The binder covers a mixed surface on a bacterial PAS fold-containing protein: loops bearing proline and polar residues, short strands that offer hydrogen bonds and an acidic side chain, and an aromatic patch spread over helices and a loop. It is a 69-residue minibinder that meets this surface mainly through helices 1 and 3.

Target sequence, which may be one domain of the protein: MNVKRYHESFPAILDIFNLETLEKDPHSIYGLGEDMTLHYLNPGWFRFAEENGGEPAISERFKIGTSILDAISGPLKDFYHQAFRIPLQTGEVWNHDYECSSSETLRVFHLSAYPLHNRKGLVVVNSLIREQPHDRKAFNPMYELYTQKSGMISQCSNCRRVQRPSEPEVWDWVPAWVQRMPANVSHDLCLICYEYYYEFNFRR

Starting binder: DEEERRRFRRYRRRMLERFLERNEEYEVEFTDEMREALERLERALDNGDDEEEAKELMNELIRLFMSAI

A model of the two together, with the target as the first chain:
Amino acid sequence: MNVKRYHESFPAILDIFNLETLEKDPHSIYGLGEDMTLHYLNPGWFRFAEENGGEPAISERFKIGTSILDAISGPLKDFYHQAFRIPLQTGEVWNHDYECSSSETLRVFHLSAYPLHNRKGLVVVNSLIREQPHDRKAFNPMYELYTQKSGMISQCSNCRRVQRPSEPEVWDWVPAWVQRMPANVSHDLCLICYEYYYEFNFRR
Amino acid sequence: DEEERRRFRRYRRRMLERFLERNEEYEVEFTDEMREALERLERALDNGDDEEEAKELMNELIRLFMSAI
Repeated sequence: MNVKRYHESFPAILDIFNLETLEKDPHSIYGLGEDMTLHYLNPGWFRFAEENGGEPAISERFKIGTSILDAISGPLKDFYHQAFRIPLQTGEVWNHDYECSSSETLRVFHLSAYPLHNRKGLVVVNSLIREQPHDRKAFNPMYELYTQKSGMISQCSNCRRVQRPSEPEVWDWVPAWVQRMPANVSHDLCLICYEYYYEFNFRR
Repeated sequence: DEEERRRFRRYRRRMLERFLERNEEYEVEFTDEMREALERLERALDNGDDEEEAKELMNELIRLFMSAI
């Protein structure tokens, strides 16, 4: 692996953390600067990228100095941008649960974003809190059923279900498209995930 | 398909209505930018044939609200 894993300024701003502890931690941990650029990636981050089918593309695209927001598509990009600013503005930890499933396994993570010395950056720790086989009804990746007349397929940015053009309120679990995103995806939020993120945003 | 476009406009309008209800609960005052963005979205939902444009306008409206809080 030939990837730089931390910005040289990052060890100096660690507050309640030290680099050795972060390196040995089994969780996926990354560090951010004030501008949301990657300043640190621990070994766990690379293991999760590999285990969730993201390599080698993830390591090639997300290096020290790239924005973490580039990893987030659709309406959630602005949500996470504002949420990561909370610890930088208030000094308080921001906590958030999110789904990051594979096609076969439901995974729910707890995210904690900790402000660092003088609020000069963040350490973001991702803890697996639930892992189980999917019990969702699986649908086949049939383009004629999910492709809009415009040519787009709408996928929820959080749960990754796919919208039915014939009945737009219904979003189906299509495992093949969780593993490999369909062509011409338009990112959105289904009604359930929209309520979750919208309600949470206003309760902070 | 005209029916498909109508279904998507109805869906997006439902999402807009839920968004506005949540903002009223928190008594968030509309800025001029928010009002303008809302008017653009409402026009797109009334007369538009492009769900992708409606999505982009909805995301812009949400972004403006998040920046105001």

All structures and binding outcomes here are computational estimates, and none has been measured. Each candidate carries one mutation and is compared with the parent sequence, meaning the best design up to that point.

## Candidate 1: E4N

E4N, near the start of helix 1, gives a large predicted loss. The binder's Glu4 rests against target Lys149 and Pro165 and hydrogen bonds to the Lys149 backbone. The shorter, neutral asparagine only grazes Pro165 and Ser166, and binder Arg7 and Phe8 also lose contacts. Glutamate's reach may help seat this end of the helix, and Glu4 stays.

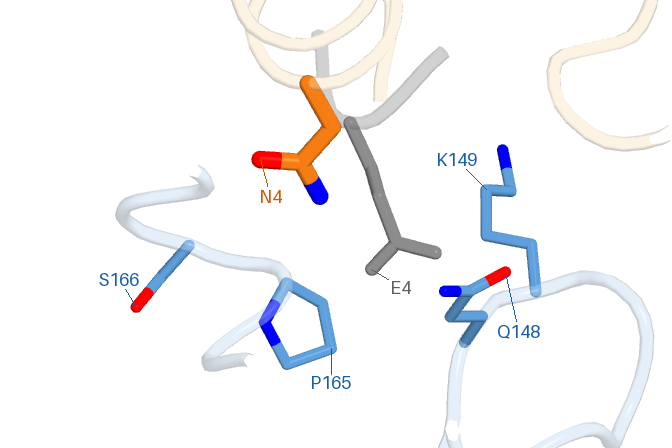
E4N beside target Gln148, Lys149, Pro165 and Ser166, with the old side chain in gray, the new one in orange and target residues in blue. Each close-up shows one of several predicted models, with close polar atoms joined by dashes; the discussion ignores those that don't recur across predictions.

## Candidate 2: N59M

In helix 3, N59M leaves predicted binding about the same. Methionine settles against target Pro75, which the binder's Asn59 hardly reaches, while binder Lys55 trades a hydrogen bond to target Ser154 for one to the His187 backbone. Extra nonpolar contact with Pro75 seems insufficient, and the mutation is dropped.

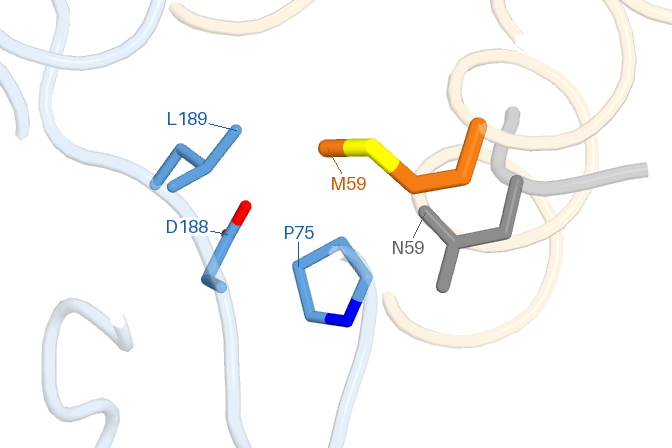
N59M with target Pro75, Asp188 and Leu189.

## Candidate 3: M58H

M58H, also in helix 3, brings a predicted gain. The binder's Met58 lies against target Tyr194; histidine keeps that contact and adds a hydrogen bond to the tyrosine. The backbone of binder Met15 now bonds to Tyr194 too. A polar ring probably suits this spot because it can engage both the tyrosine's ring and its hydroxyl. His58 enters the parent sequence.

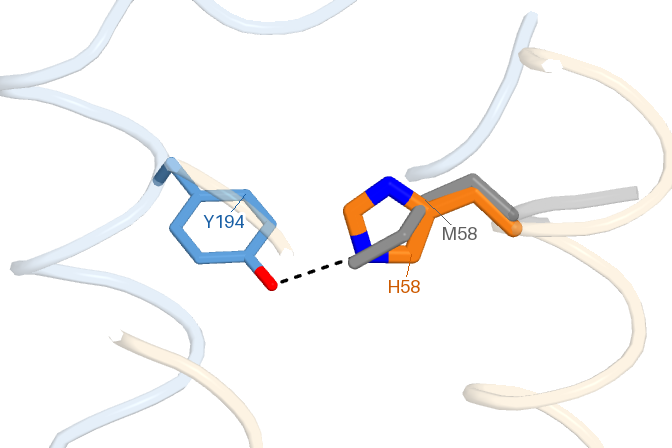
M58H next to target Tyr194.

## Candidate 4: N59Y

With His58 in place, N59Y yields a further predicted gain. Where the binder's Asn59 only brushes target Pro75, tyrosine packs against Pro75, Tyr194 and Tyr198 and hydrogen bonds to Asp188 and the Leu189 backbone. Binder Phe19 and Asn23 also pick up contacts with target Tyr198. The ring appears to fill a nonpolar space while delivering its hydroxyl to polar partners. Tyr59 is carried forward.

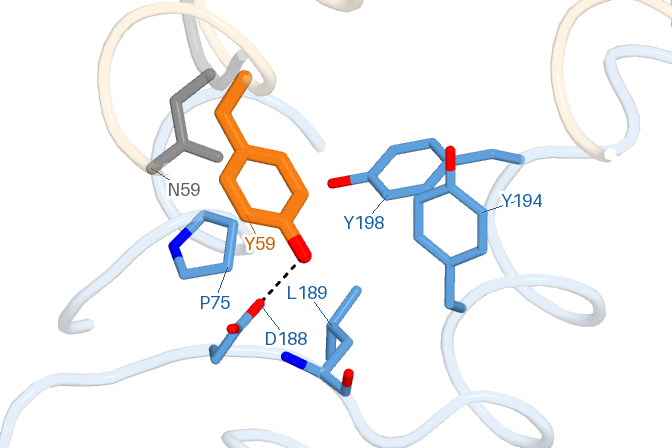
N59Y among target Pro75, Asp188, Leu189, Tyr194 and Tyr198.

## Candidate 5: E4I

Back in helix 1, E4I results in a predicted loss. Binder Glu4 now touches target Gln148 as well as Lys149 and Pro165, whereas isoleucine just skims Pro165 and cannot hydrogen bond through its side chain. As with asparagine, binder Arg7 loses its bond to the Pro165 backbone. Both replacements suggest a preference for a long acidic side chain, and Glu4 is retained.

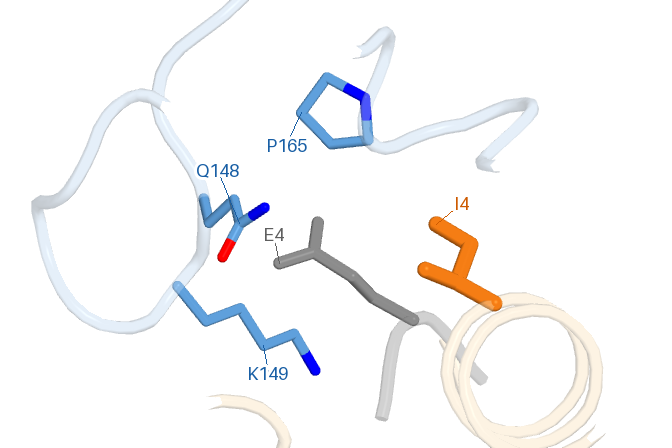
E4I with target Gln148, Lys149 and Pro165.

## Candidate 6: E51Y

The helix 3 mutation E51Y is neutral in the prediction. Binder Glu51 has no stable partner in the parent sequence, and tyrosine makes only glancing contact with target Gln148. The ring seems to find little to bury itself against, and it is not kept.

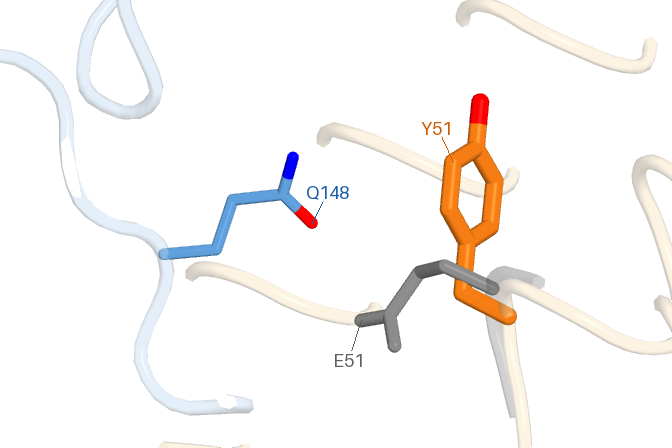
E51Y near target Gln148.

## Candidate 7: E21R

Reversing a charge in helix 1 with E21R makes no appreciable predicted difference. Neither side chain holds a lasting contact with the target, which probably explains the tolerance. The parent sequence stands.

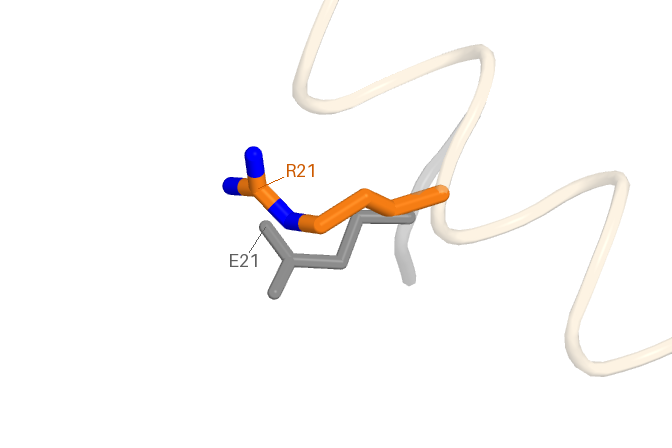
E21R, with no target residue close enough to be drawn.

## Candidate 8: R7F

R7F, in helix 1, produces a predicted loss. Phenylalanine still lies against target Ser166 and Pro168, but it cannot make the hydrogen bonds that binder Arg7 forms with the backbone of Pro165 and Ser166. Farther off, the salt bridge from binder Lys55 to target Asp188 disappears. Packing alone appears inadequate on this loop, so Arg7 remains.

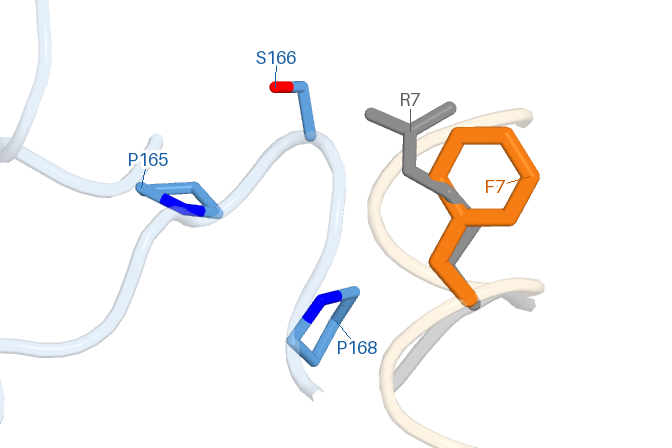
R7F against target Pro165, Ser166 and Pro168.

## Candidate 9: S67E

At the end of helix 3, S67E gives neither a predicted gain nor a loss. Binder Ser67 hydrogen bonds to target Gln82, while the longer glutamate scarcely meets it. This peripheral bond looks dispensable, though the parent sequence keeps serine.

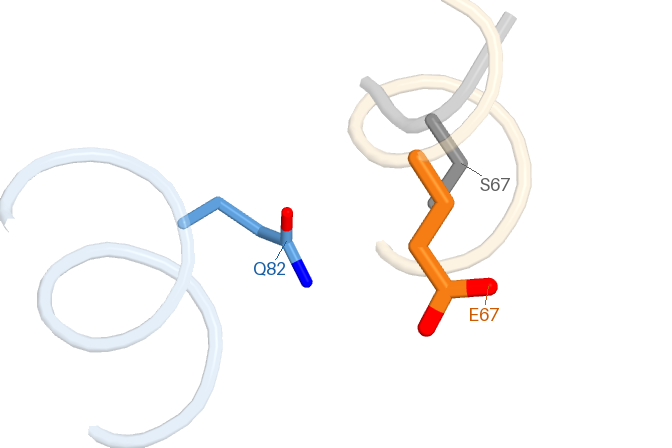
S67E beside target Gln82.

## Candidate 10: N23V

After N23V in helix 1, predicted binding holds level. Binder Asn23 hydrogen bonds to the backbone of target Tyr198 and Phe200 and leans on Phe200. Valine has no persistent contact, and binder Phe19 loses its aromatic packing, while binder Tyr11 and Arg14 gain contacts. These changes do not readily explain the even outcome. Valine is not adopted.

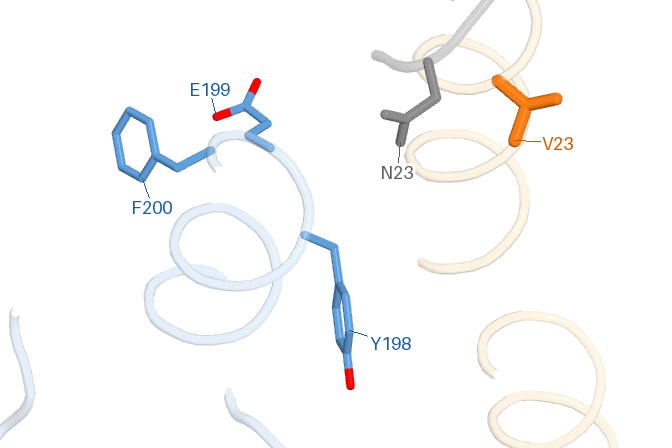
N23V with target Tyr198, Glu199 and Phe200.

## Candidate 11: K55L

K55L, in helix 3, causes a large predicted loss, and the binder can no longer be placed on the target with confidence. In the parent sequence, Lys55 forms a salt bridge with target Asp188 and hydrogen bonds to Ser154, Ser186 and the His187 backbone. Leucine's side chain offers neither charge nor a donor, which likely leaves this polar site unsatisfied, although its own contacts cannot be read. Lys55 stays.

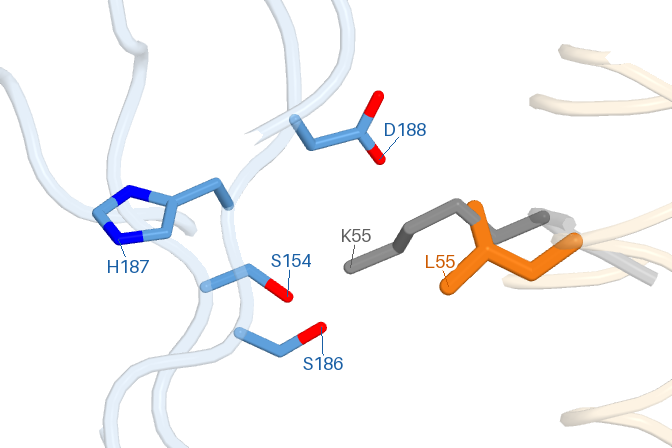
K55L laid onto the parent sequence's pose, with target Ser154, Ser186, His187 and Asp188.

## Candidate 12: I62M

The prediction hardly moves for I62M in helix 3. Like the binder's Ile62, methionine sits against target Tyr194 and Tyr198. These rings seem to accept either a branched or a flexible hydrophobic partner, and isoleucine is left in place.

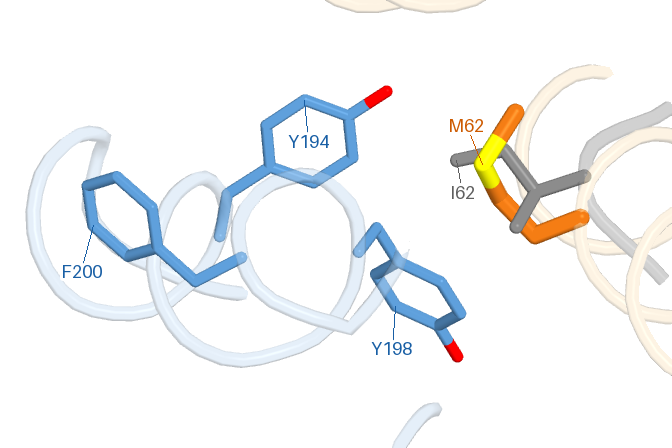
I62M near target Tyr194, Tyr198 and Phe200.

## Candidate 13: F8R

F8R, in helix 1, is predicted to bind about as well as the parent sequence. Binder Phe8 covers target Gln148, Gln163, Pro165 and Pro168. Arginine keeps the prolines and adds a hydrogen bond to the Pro165 backbone. Binder Glu4 loses its bond to the backbone of target Lys149, so that bond alone is unlikely to explain the sensitivity of position 4. The mutation is set aside.

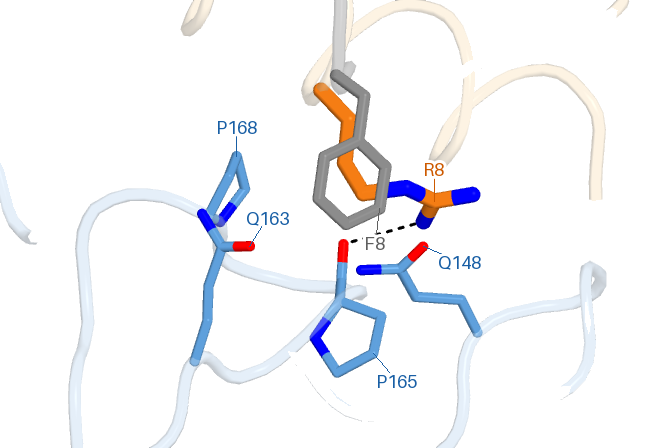
F8R with target Gln148, Gln163, Pro165 and Pro168.

## Candidate 14: Y59K

In helix 3, Y59K leads to a predicted loss. Lysine lies along target Gly74 and Pro75 but gives up the tyrosine's packing with Tyr194 and Tyr198 and its bonds to Asp188 and Leu189. Binder Phe19 and Asn23 also lose their packing with target Phe200. A flexible chain apparently cannot bridge the site as the ring does, and Tyr59 is kept.

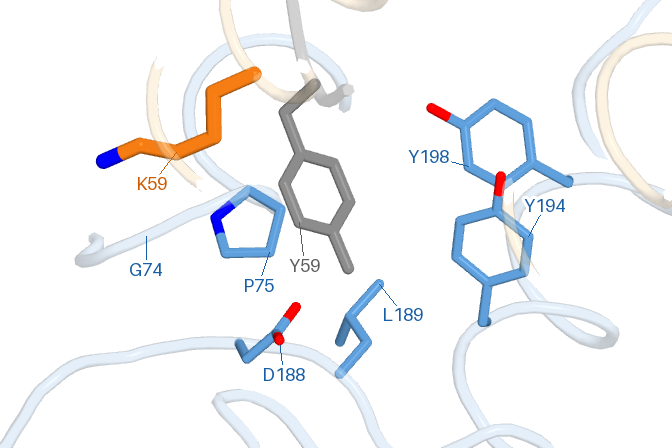
Y59K among target Gly74, Pro75, Asp188, Leu189, Tyr194 and Tyr198.

## Candidate 15: F8H

F8H leaves predicted binding essentially unchanged. Much like arginine at this helix 1 position, histidine retains target Pro165 and Pro168, bonds to the Pro165 backbone and lets go of Gln148 and Gln163. Those glutamine contacts seem to matter little. The parent sequence keeps Phe8.

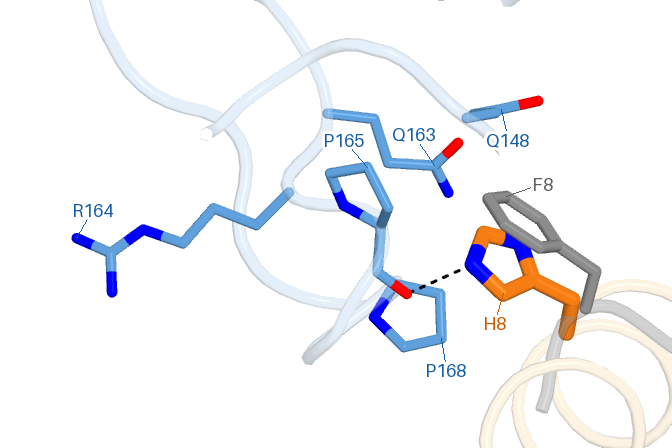
F8H with target Gln148, Gln163, Arg164, Pro165 and Pro168.

## Candidate 16: Y59D

Y59D in helix 3 comes with a large predicted loss. Aspartate barely reaches target Pro75 and makes none of the tyrosine's other contacts. It is short, and it brings a negative charge near target Asp188 and a nonpolar patch, which may be why it fares worse than lysine. Binder Tyr59 remains.

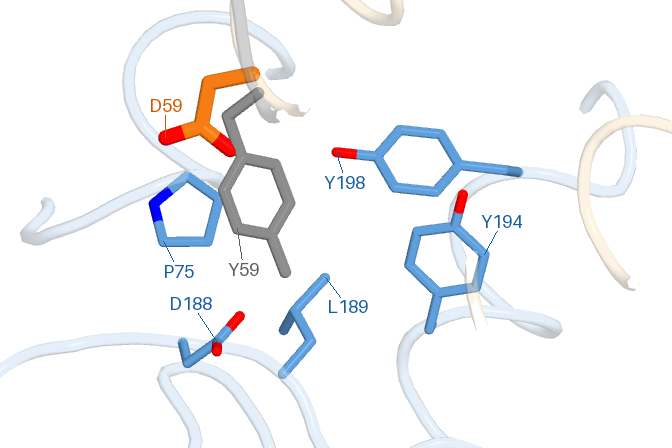
Y59D with target Pro75, Asp188, Leu189, Tyr194 and Tyr198.

## Candidate 17: F8S

Shrinking a helix 1 side chain with F8S has little predicted effect. Serine holds none of phenylalanine's target contacts, and binder Arg7 loses its bond to the backbone of target Pro165. Together with arginine and histidine, this suggests that position 8 contributes little despite looking well packed. Serine is not carried forward.

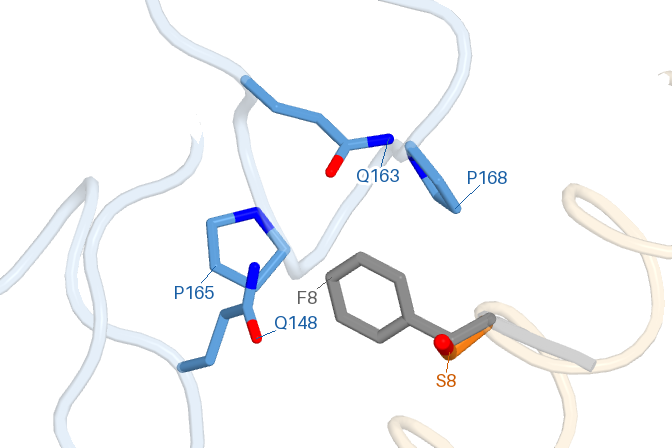
F8S near target Gln148, Gln163, Pro165 and Pro168.

## Candidate 18: R63Y

For R63Y in helix 3, the prediction is about even. Tyrosine preserves the contact that binder Arg63 makes with target Asp78 and adds packing and a hydrogen bond with Gln82. As with S67E, contact with Gln82 seems to carry little weight, and Arg63 stays.

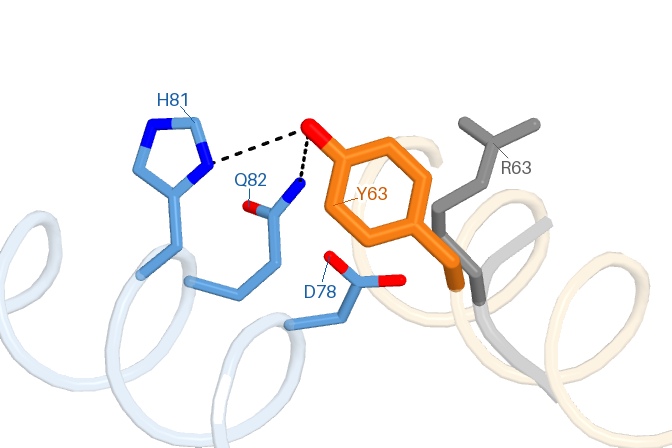
R63Y beside target Asp78, His81 and Gln82.

## The resulting design

The best design overall is candidate 4, which combines M58H and N59Y. It shows a predicted gain over the starting binder, and its interface is modelled with confidence.

Final binder: DEEERRRFRRYRRRMLERFLERNEEYEVEFTDEMREALERLERALDNGDDEEEAKELHYELIRLFMSAI

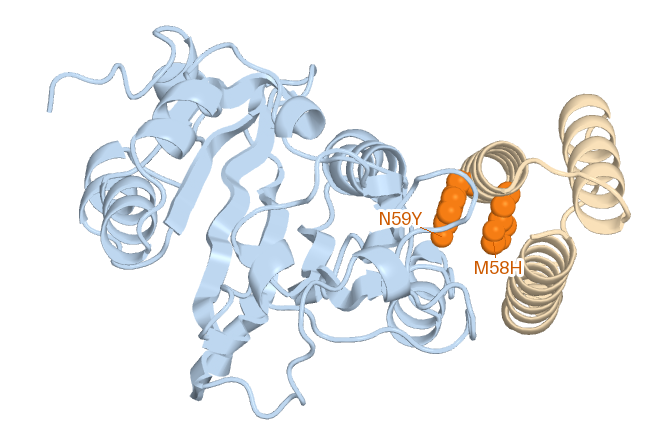
The whole final complex, with the target in pale blue, the binder in pale orange and the mutated His58 and Tyr59 side chains as orange spheres.

## What this target wants

The predictions favor a helix 3 that pairs charge with polar rings. Binder position 55 calls for a long, positive hydrogen bond donor such as lysine, facing target Ser154, Ser186 and Asp188. Histidine at 58 suits target Tyr194, and tyrosine at 59 links the nonpolar surface of target Pro75, Tyr194 and Tyr198 to polar groups on Asp188 and Leu189. On helix 1, they favor glutamate at 4 and arginine at 7, long polar side chains that reach the target loops around Lys149 and Pro165.

Binder positions 8, 21, 23, 51, 63 and 67 tolerate the replacements tried without a predicted gain, and 62 accepts either isoleucine or methionine. The changes to avoid, by these predictions, are shorter neutral residues at 4, a nonpolar ring at 7, a hydrophobic replacement at 55, and a charged residue, especially aspartate, in place of the tyrosine at 59.